How does a binder grip a surface crowded with charged and polar side chains? This site on arsenate reductase from Alphaproteobacteria mixes them with a few greasy groups, and any polar atom buried there needs a partner to replace the water it loses.

The target sequence: MINIYGLKNCDSCRKAIKWLNDNNHSYEFFDFKKNSITKDKIKEWLKVHGIDKILNKKSTTWRQLDQNLRDNYESDALTILENFPTLIKRPFWEINSKTLKTLEPGFLDEQKKYLEELKK

The starting nanobody: QVQLVESGGGLVQAGGSLRLSCAASRRIDDFNAMAWFRQAPGKEREFVAKIVLEFDITTYGDSVKGRFTISRDKGKNTVYLQMDSLKPEDTAVYYCAAGTSVNNNRPAEAYDYWGQGTQVTVSS

Numbering runs sequentially along each chain, without an antibody scheme. The binder's CDR2 loop lies against the target helix bearing R14, I17 and K18, while CDR3 meets target M1 and the stretch from S26 to E28. Every structure and binding outcome here is computed rather than measured. Each variant is built on, and compared with, the best design so far.

Problem: Binder I57 rests against target I17 and K18, while binder N105 grazes target S26. What do I57D and N105Y do together?

Solution: Predicted binding is weaker, and the starting design stays. The variant has no reliable modelled pose. Placing a charge beside the target's nonpolar I17 may be costly, though the bulky tyrosine could also be responsible.

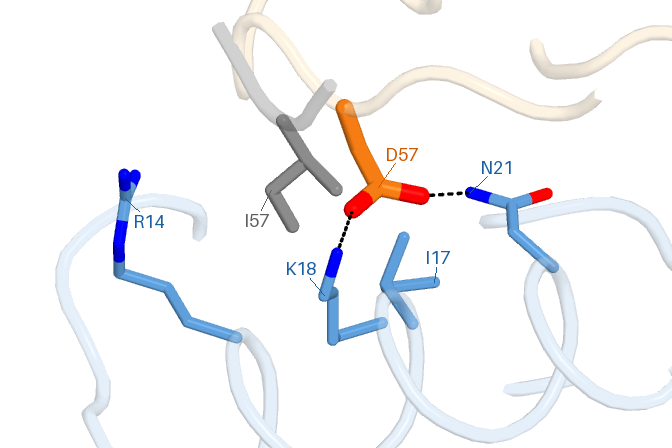
I57D beside target R14, I17, K18 and N21, with the old side chain gray, the new one orange and target residues blue. Only one of the repeated predictions is pictured each time, with dashes for its possible hydrogen bonds; a bond that most other predictions lack is treated as absent in the text.

Problem: In CDR3, V102 touches target M1, Y27 and E28, and N103 leans on target S26. How does a variant with V102T and N103I fare?

Solution: Predicted affinity rises sharply, and both substitutions carry forward. T102 hydrogen-bonds to target E28, while I103 settles against target M1. Binder N104 also gains a backbone-to-backbone hydrogen bond with target Y27, and binder T59 gains contact with target N21. Matching hydroxyl to carboxylate and hydrocarbon to methionine plausibly helps, but neither substitution can take sole credit.

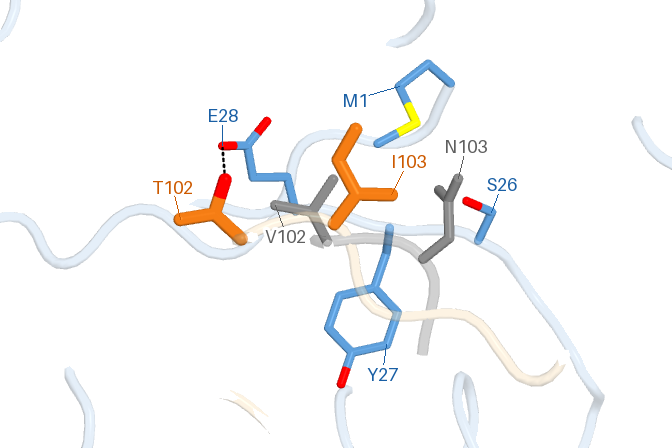
V102T and N103I with target M1, S26, Y27 and E28.

Problem: Binder K50 hydrogen-bonds to target N21, and binder I57 now lies against target R14, I17 and K18. What follows from K50R and I57T?

Solution: The pair is predicted to impair binding severely and is dropped. R50 only brushes target N21, and T57 reaches just K18 of the helix. The lost hydrogen bond and reduced nonpolar contact may both matter.

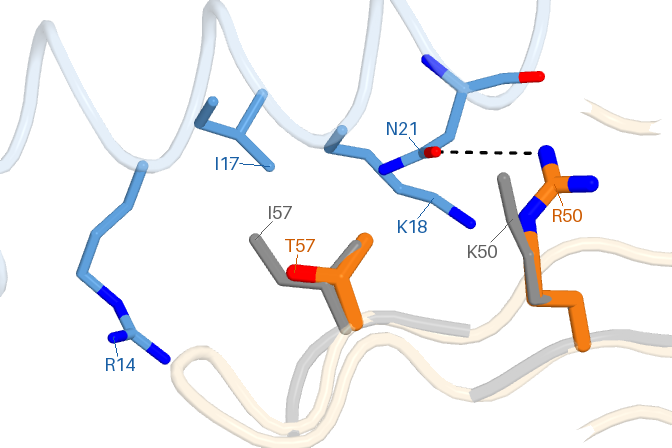
I57T and K50R with target R14, I17, K18 and N21.

Problem: Binder T59 hydrogen-bonds to target D22 and the backbone of N21, while binder N104 holds target Y27. What about T59I with N104R?

Solution: Predicted affinity falls steeply, so neither is kept. R104 preserves the backbone bond and packing with target Y27. I59 touches target K18 and N21 but makes neither hydrogen bond, which points to the missing hydroxyl without clearing the arginine.

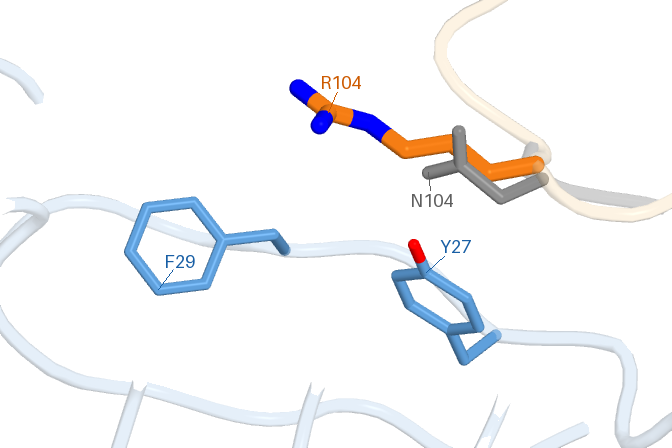
N104R near target Y27 and F29.

Problem: Binder E54 touches target K8 and forms a salt bridge with K34, though it sits near the like-charged D31. Binder T102 bonds to target E28. What happens with E54T and T102I?

Solution: Predicted binding is far weaker, and the variant is set aside. No dependable pose emerges. Losing both the charge and the hydroxyl probably outweighs any relief from repulsion by target D31.

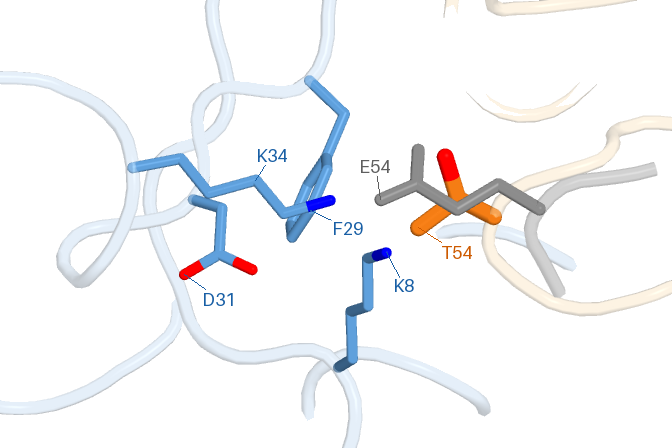
E54T among target K8, F29, D31 and K34.

Problem: Binder G99 has no consistent target contact, and N105 only skims target S26. Do G99L and N105T make a difference?

Solution: They are predicted to boost binding greatly, and both join the best design so far. T105 hydrogen-bonds to target S26, apparently turning a glancing contact into a useful one. L99 still lacks a steady partner. It might stiffen the loop, but its share of the gain is unknown.

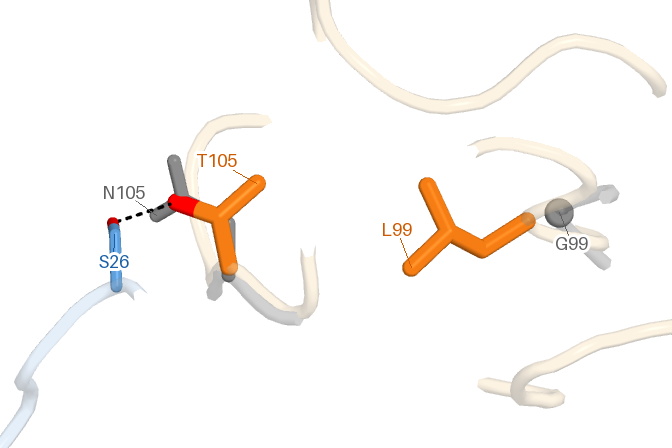
N105T and G99L, shown with target S26.

Problem: Binder I57 contacts target R14, I17 and K18, and the backbone of binder T58 bonds to that same lysine. How do I57L and T58I perform?

Solution: Predicted affinity drops a long way, and the pair is discarded. I58 retains the backbone bond, but L57 loses target R14. Binder E54 loses contact with target F29, and binder T59 its bond to target N21, although binder I103 gains target E28. Side-chain shape may matter here as much as greasiness.

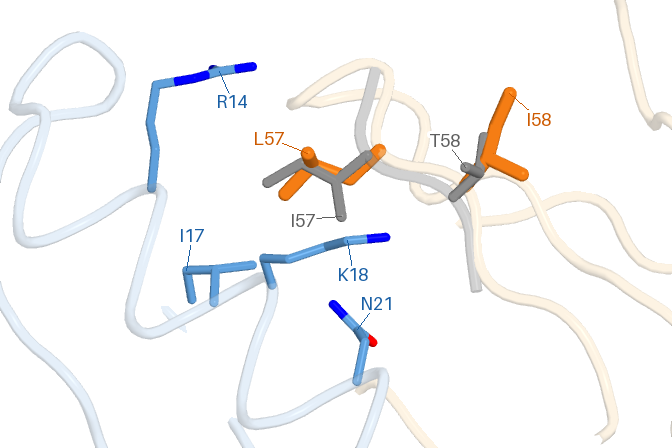
I57L and T58I beside target R14, I17, K18 and N21.

Problem: Binder N104 pairs backbones with target Y27, and binder T105 bonds to target S26. What comes of N104P and T105N?

Solution: This variant is predicted to diminish binding greatly and goes no further. P104 still touches target Y27, but the backbone bond disappears, consistent with proline's rigid ring and missing amide hydrogen. N105 meets target N24 and bonds to the backbone of H25. Binder T59 also loses target N21 and D22, suggesting a wider shift.

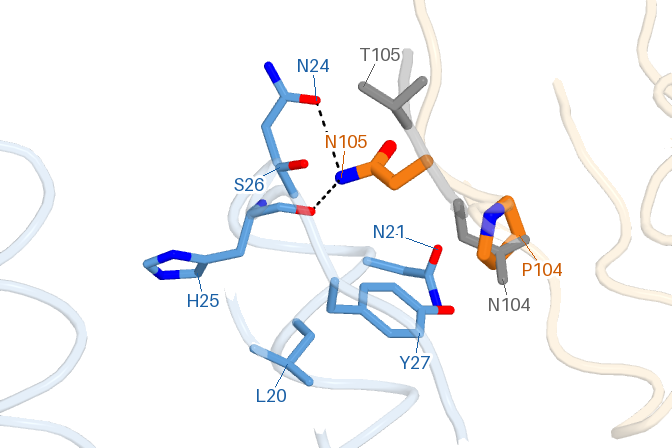
T105N and N104P with target L20, N21, N24, H25, S26 and Y27.

Problem: Binder N104 rests against target Y27 as well as bonding to its backbone. What does N104Q do alone?

Solution: Predicted binding is stronger, and Q104 is adopted. It keeps both interactions with target Y27, while neighboring binder I103 gains contact with target E28. The longer side chain may let the loop settle better, though its own contacts do not explain the gain.

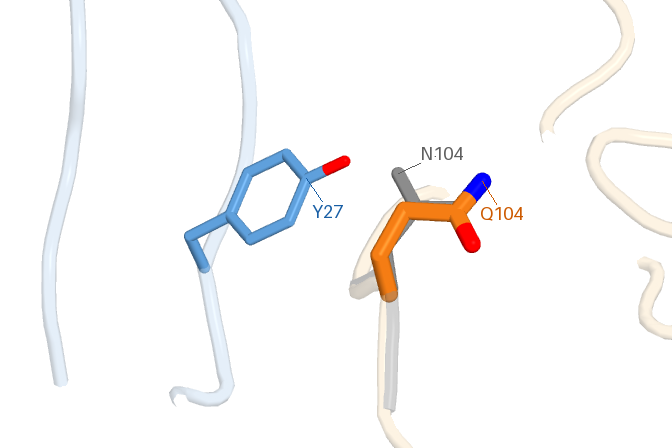
N104Q next to target Y27.

Problem: Binder F55 nestles among target K8, R14, I17 and F29, with a backbone bond to R14. Binder R106 touches target N24 and bonds to the backbone of N21. Where do F55L and R106E lead?

Solution: Predicted affinity falls sharply, and both are rejected. L55 keeps its backbone bond but stops packing against target R14, while E106 loses its hydrogen bond and scarcely reaches target N24. Binder E54 and T59 also shed contacts. Either the missing ring or the reversed charge could be to blame.

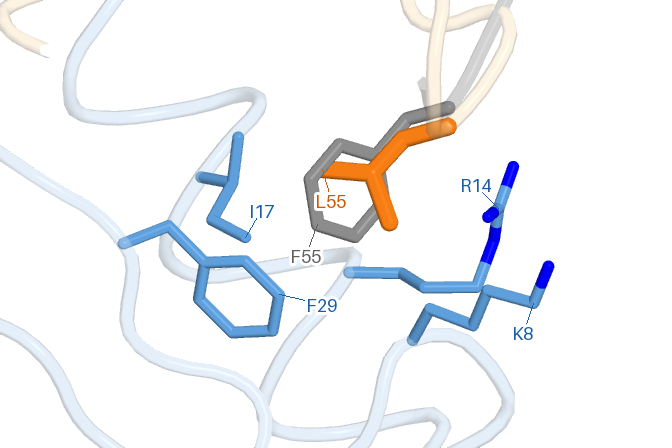
F55L among target K8, R14, I17 and F29.

Problem: What if F55N alone replaces the binder ring that lies against target K8, R14, I17 and F29?

Solution: Predicted binding is much weaker, so F55 stays. The variant cannot be placed with confidence. A small polar amide is probably a poor replacement for a ring that covers nonpolar residues and the hydrocarbon stems of lysine and arginine.

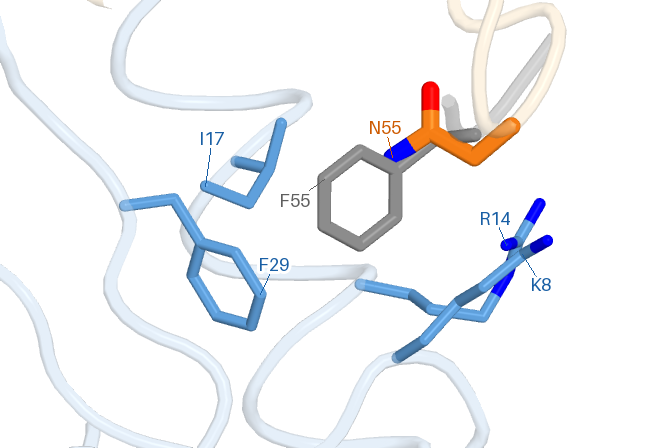
F55N laid onto the earlier design's pose, with target K8, R14, I17 and F29.

Problem: Binder T102 bonds to target E28, and binder R106 to the backbone of target N21. What is the effect of T102V and R106L?

Solution: They are predicted to impair binding and are not retained. V102 still touches target E28, and L106 target N24, but both hydrogen bonds vanish. Binder T59 also loses its bond to target N21, and binder I103 its contact with target E28. Packing alone seems unable to replace the polar interactions.

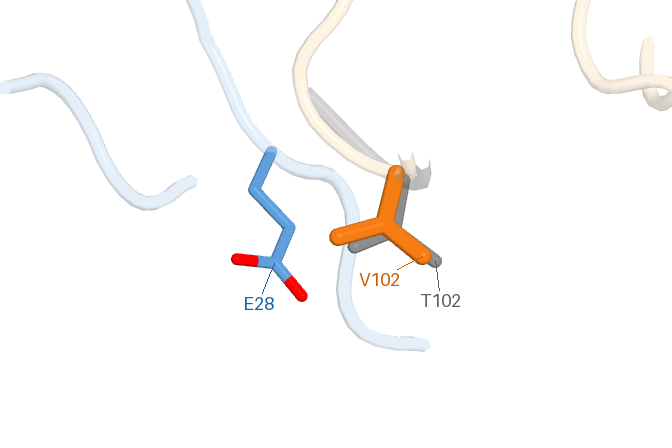
T102V beside target E28.

Problem: Binder V52 lightly touches target N21 and Y27, while binder Q104 pairs with that tyrosine's backbone. How do V52S and Q104W turn out?

Solution: Predicted affinity plunges, leaving the best design so far unchanged. Without a trustworthy pose, contacts cannot explain why. Tryptophan may crowd the interface, or valine may be needed to support CDR2.

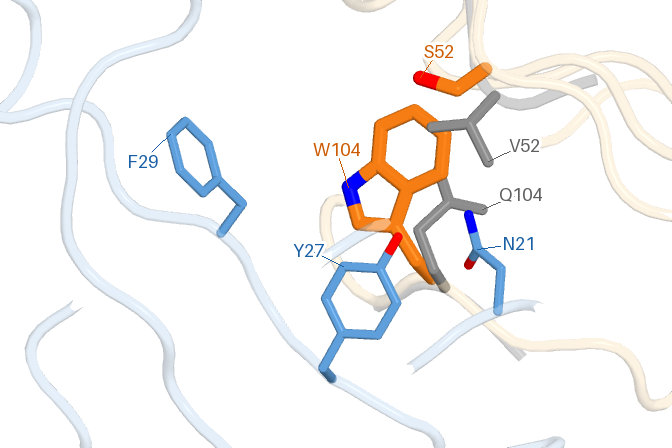
Q104W and V52S with target N21, Y27 and F29.

Problem: Binder F55 and I57 together cover target K8, R14, I17, K18 and F29. What results from F55L with I57G?

Solution: Predicted binding weakens greatly, and neither is carried forward. L55 reaches only target K8 and I17, G57 makes no lasting contact, and binder E54 loses target F29. Shrinking both side chains likely strips away much of the nonpolar interface.

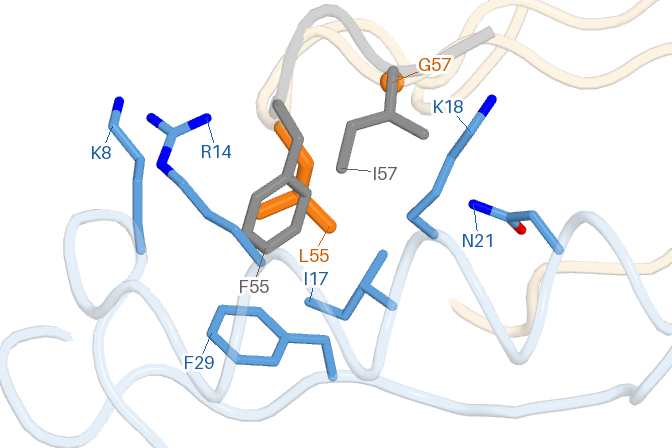
F55L and I57G with target K8, R14, I17, K18, N21 and F29.

Problem: Binder I57 sits on target R14, I17 and K18, while binder R106 engages target N21 and N24. What do I57F and R106Q bring?

Solution: The pair is predicted to diminish binding sharply and is left behind. F57 touches the same residues, and Q106 keeps only target N24. Binder F55 loses its backbone bond to target R14, and binder T59 its packing on target N21 and bond to D22. The larger ring may displace CDR2, though losing arginine could contribute.

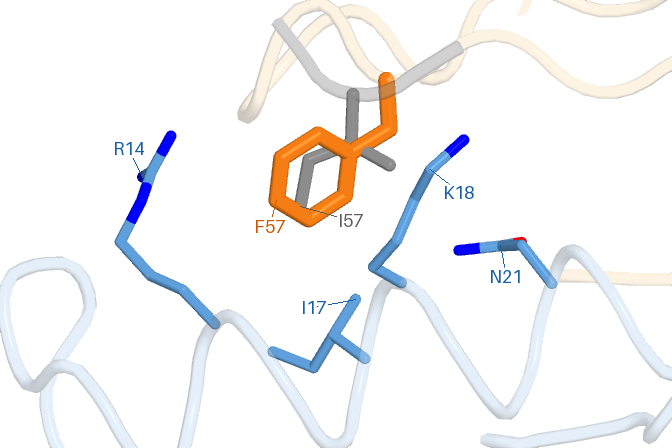
I57F against target R14, I17, K18 and N21.

The best design overall carries G99L, V102T, N103I, N104Q and N105T, all in CDR3. Its modelled interface is confident, and its predicted binding is far stronger than at the start.

Its sequence: QVQLVESGGGLVQAGGSLRLSCAASRRIDDFNAMAWFRQAPGKEREFVAKIVLEFDITTYGDSVKGRFTISRDKGKNTVYLQMDSLKPEDTAVYYCAALTSTIQTRPAEAYDYWGQGTQVTVSS

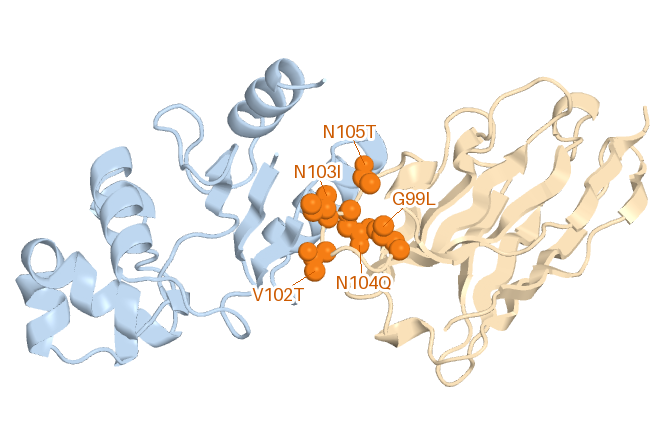
The final complex, with the target pale blue, the binder pale orange and side chains that differ from the start as orange spheres.

In CDR2, the predictions favor aromatic F55 and branched, nonpolar I57 around target I17. Polar partners flank them: acidic E54 for target K34, the K50 amine for target N21, and the T59 hydroxyl for target N21 and D22.

In CDR3, they favor small hydroxyl side chains at 102 and 105 for target E28 and S26, nonpolar I103 for target M1, glutamine at 104 with its backbone paired to target Y27, and R106 reaching the backbone of target N21. L99 accompanies these without a steady contact.

The predictions argue against shrinking F55, reshaping I57, trading hydrogen-bonding groups for hydrocarbon, or putting proline or very large side chains at 104. Only N104Q and F55N are tested alone, so the other preferences are inferences from paired substitutions.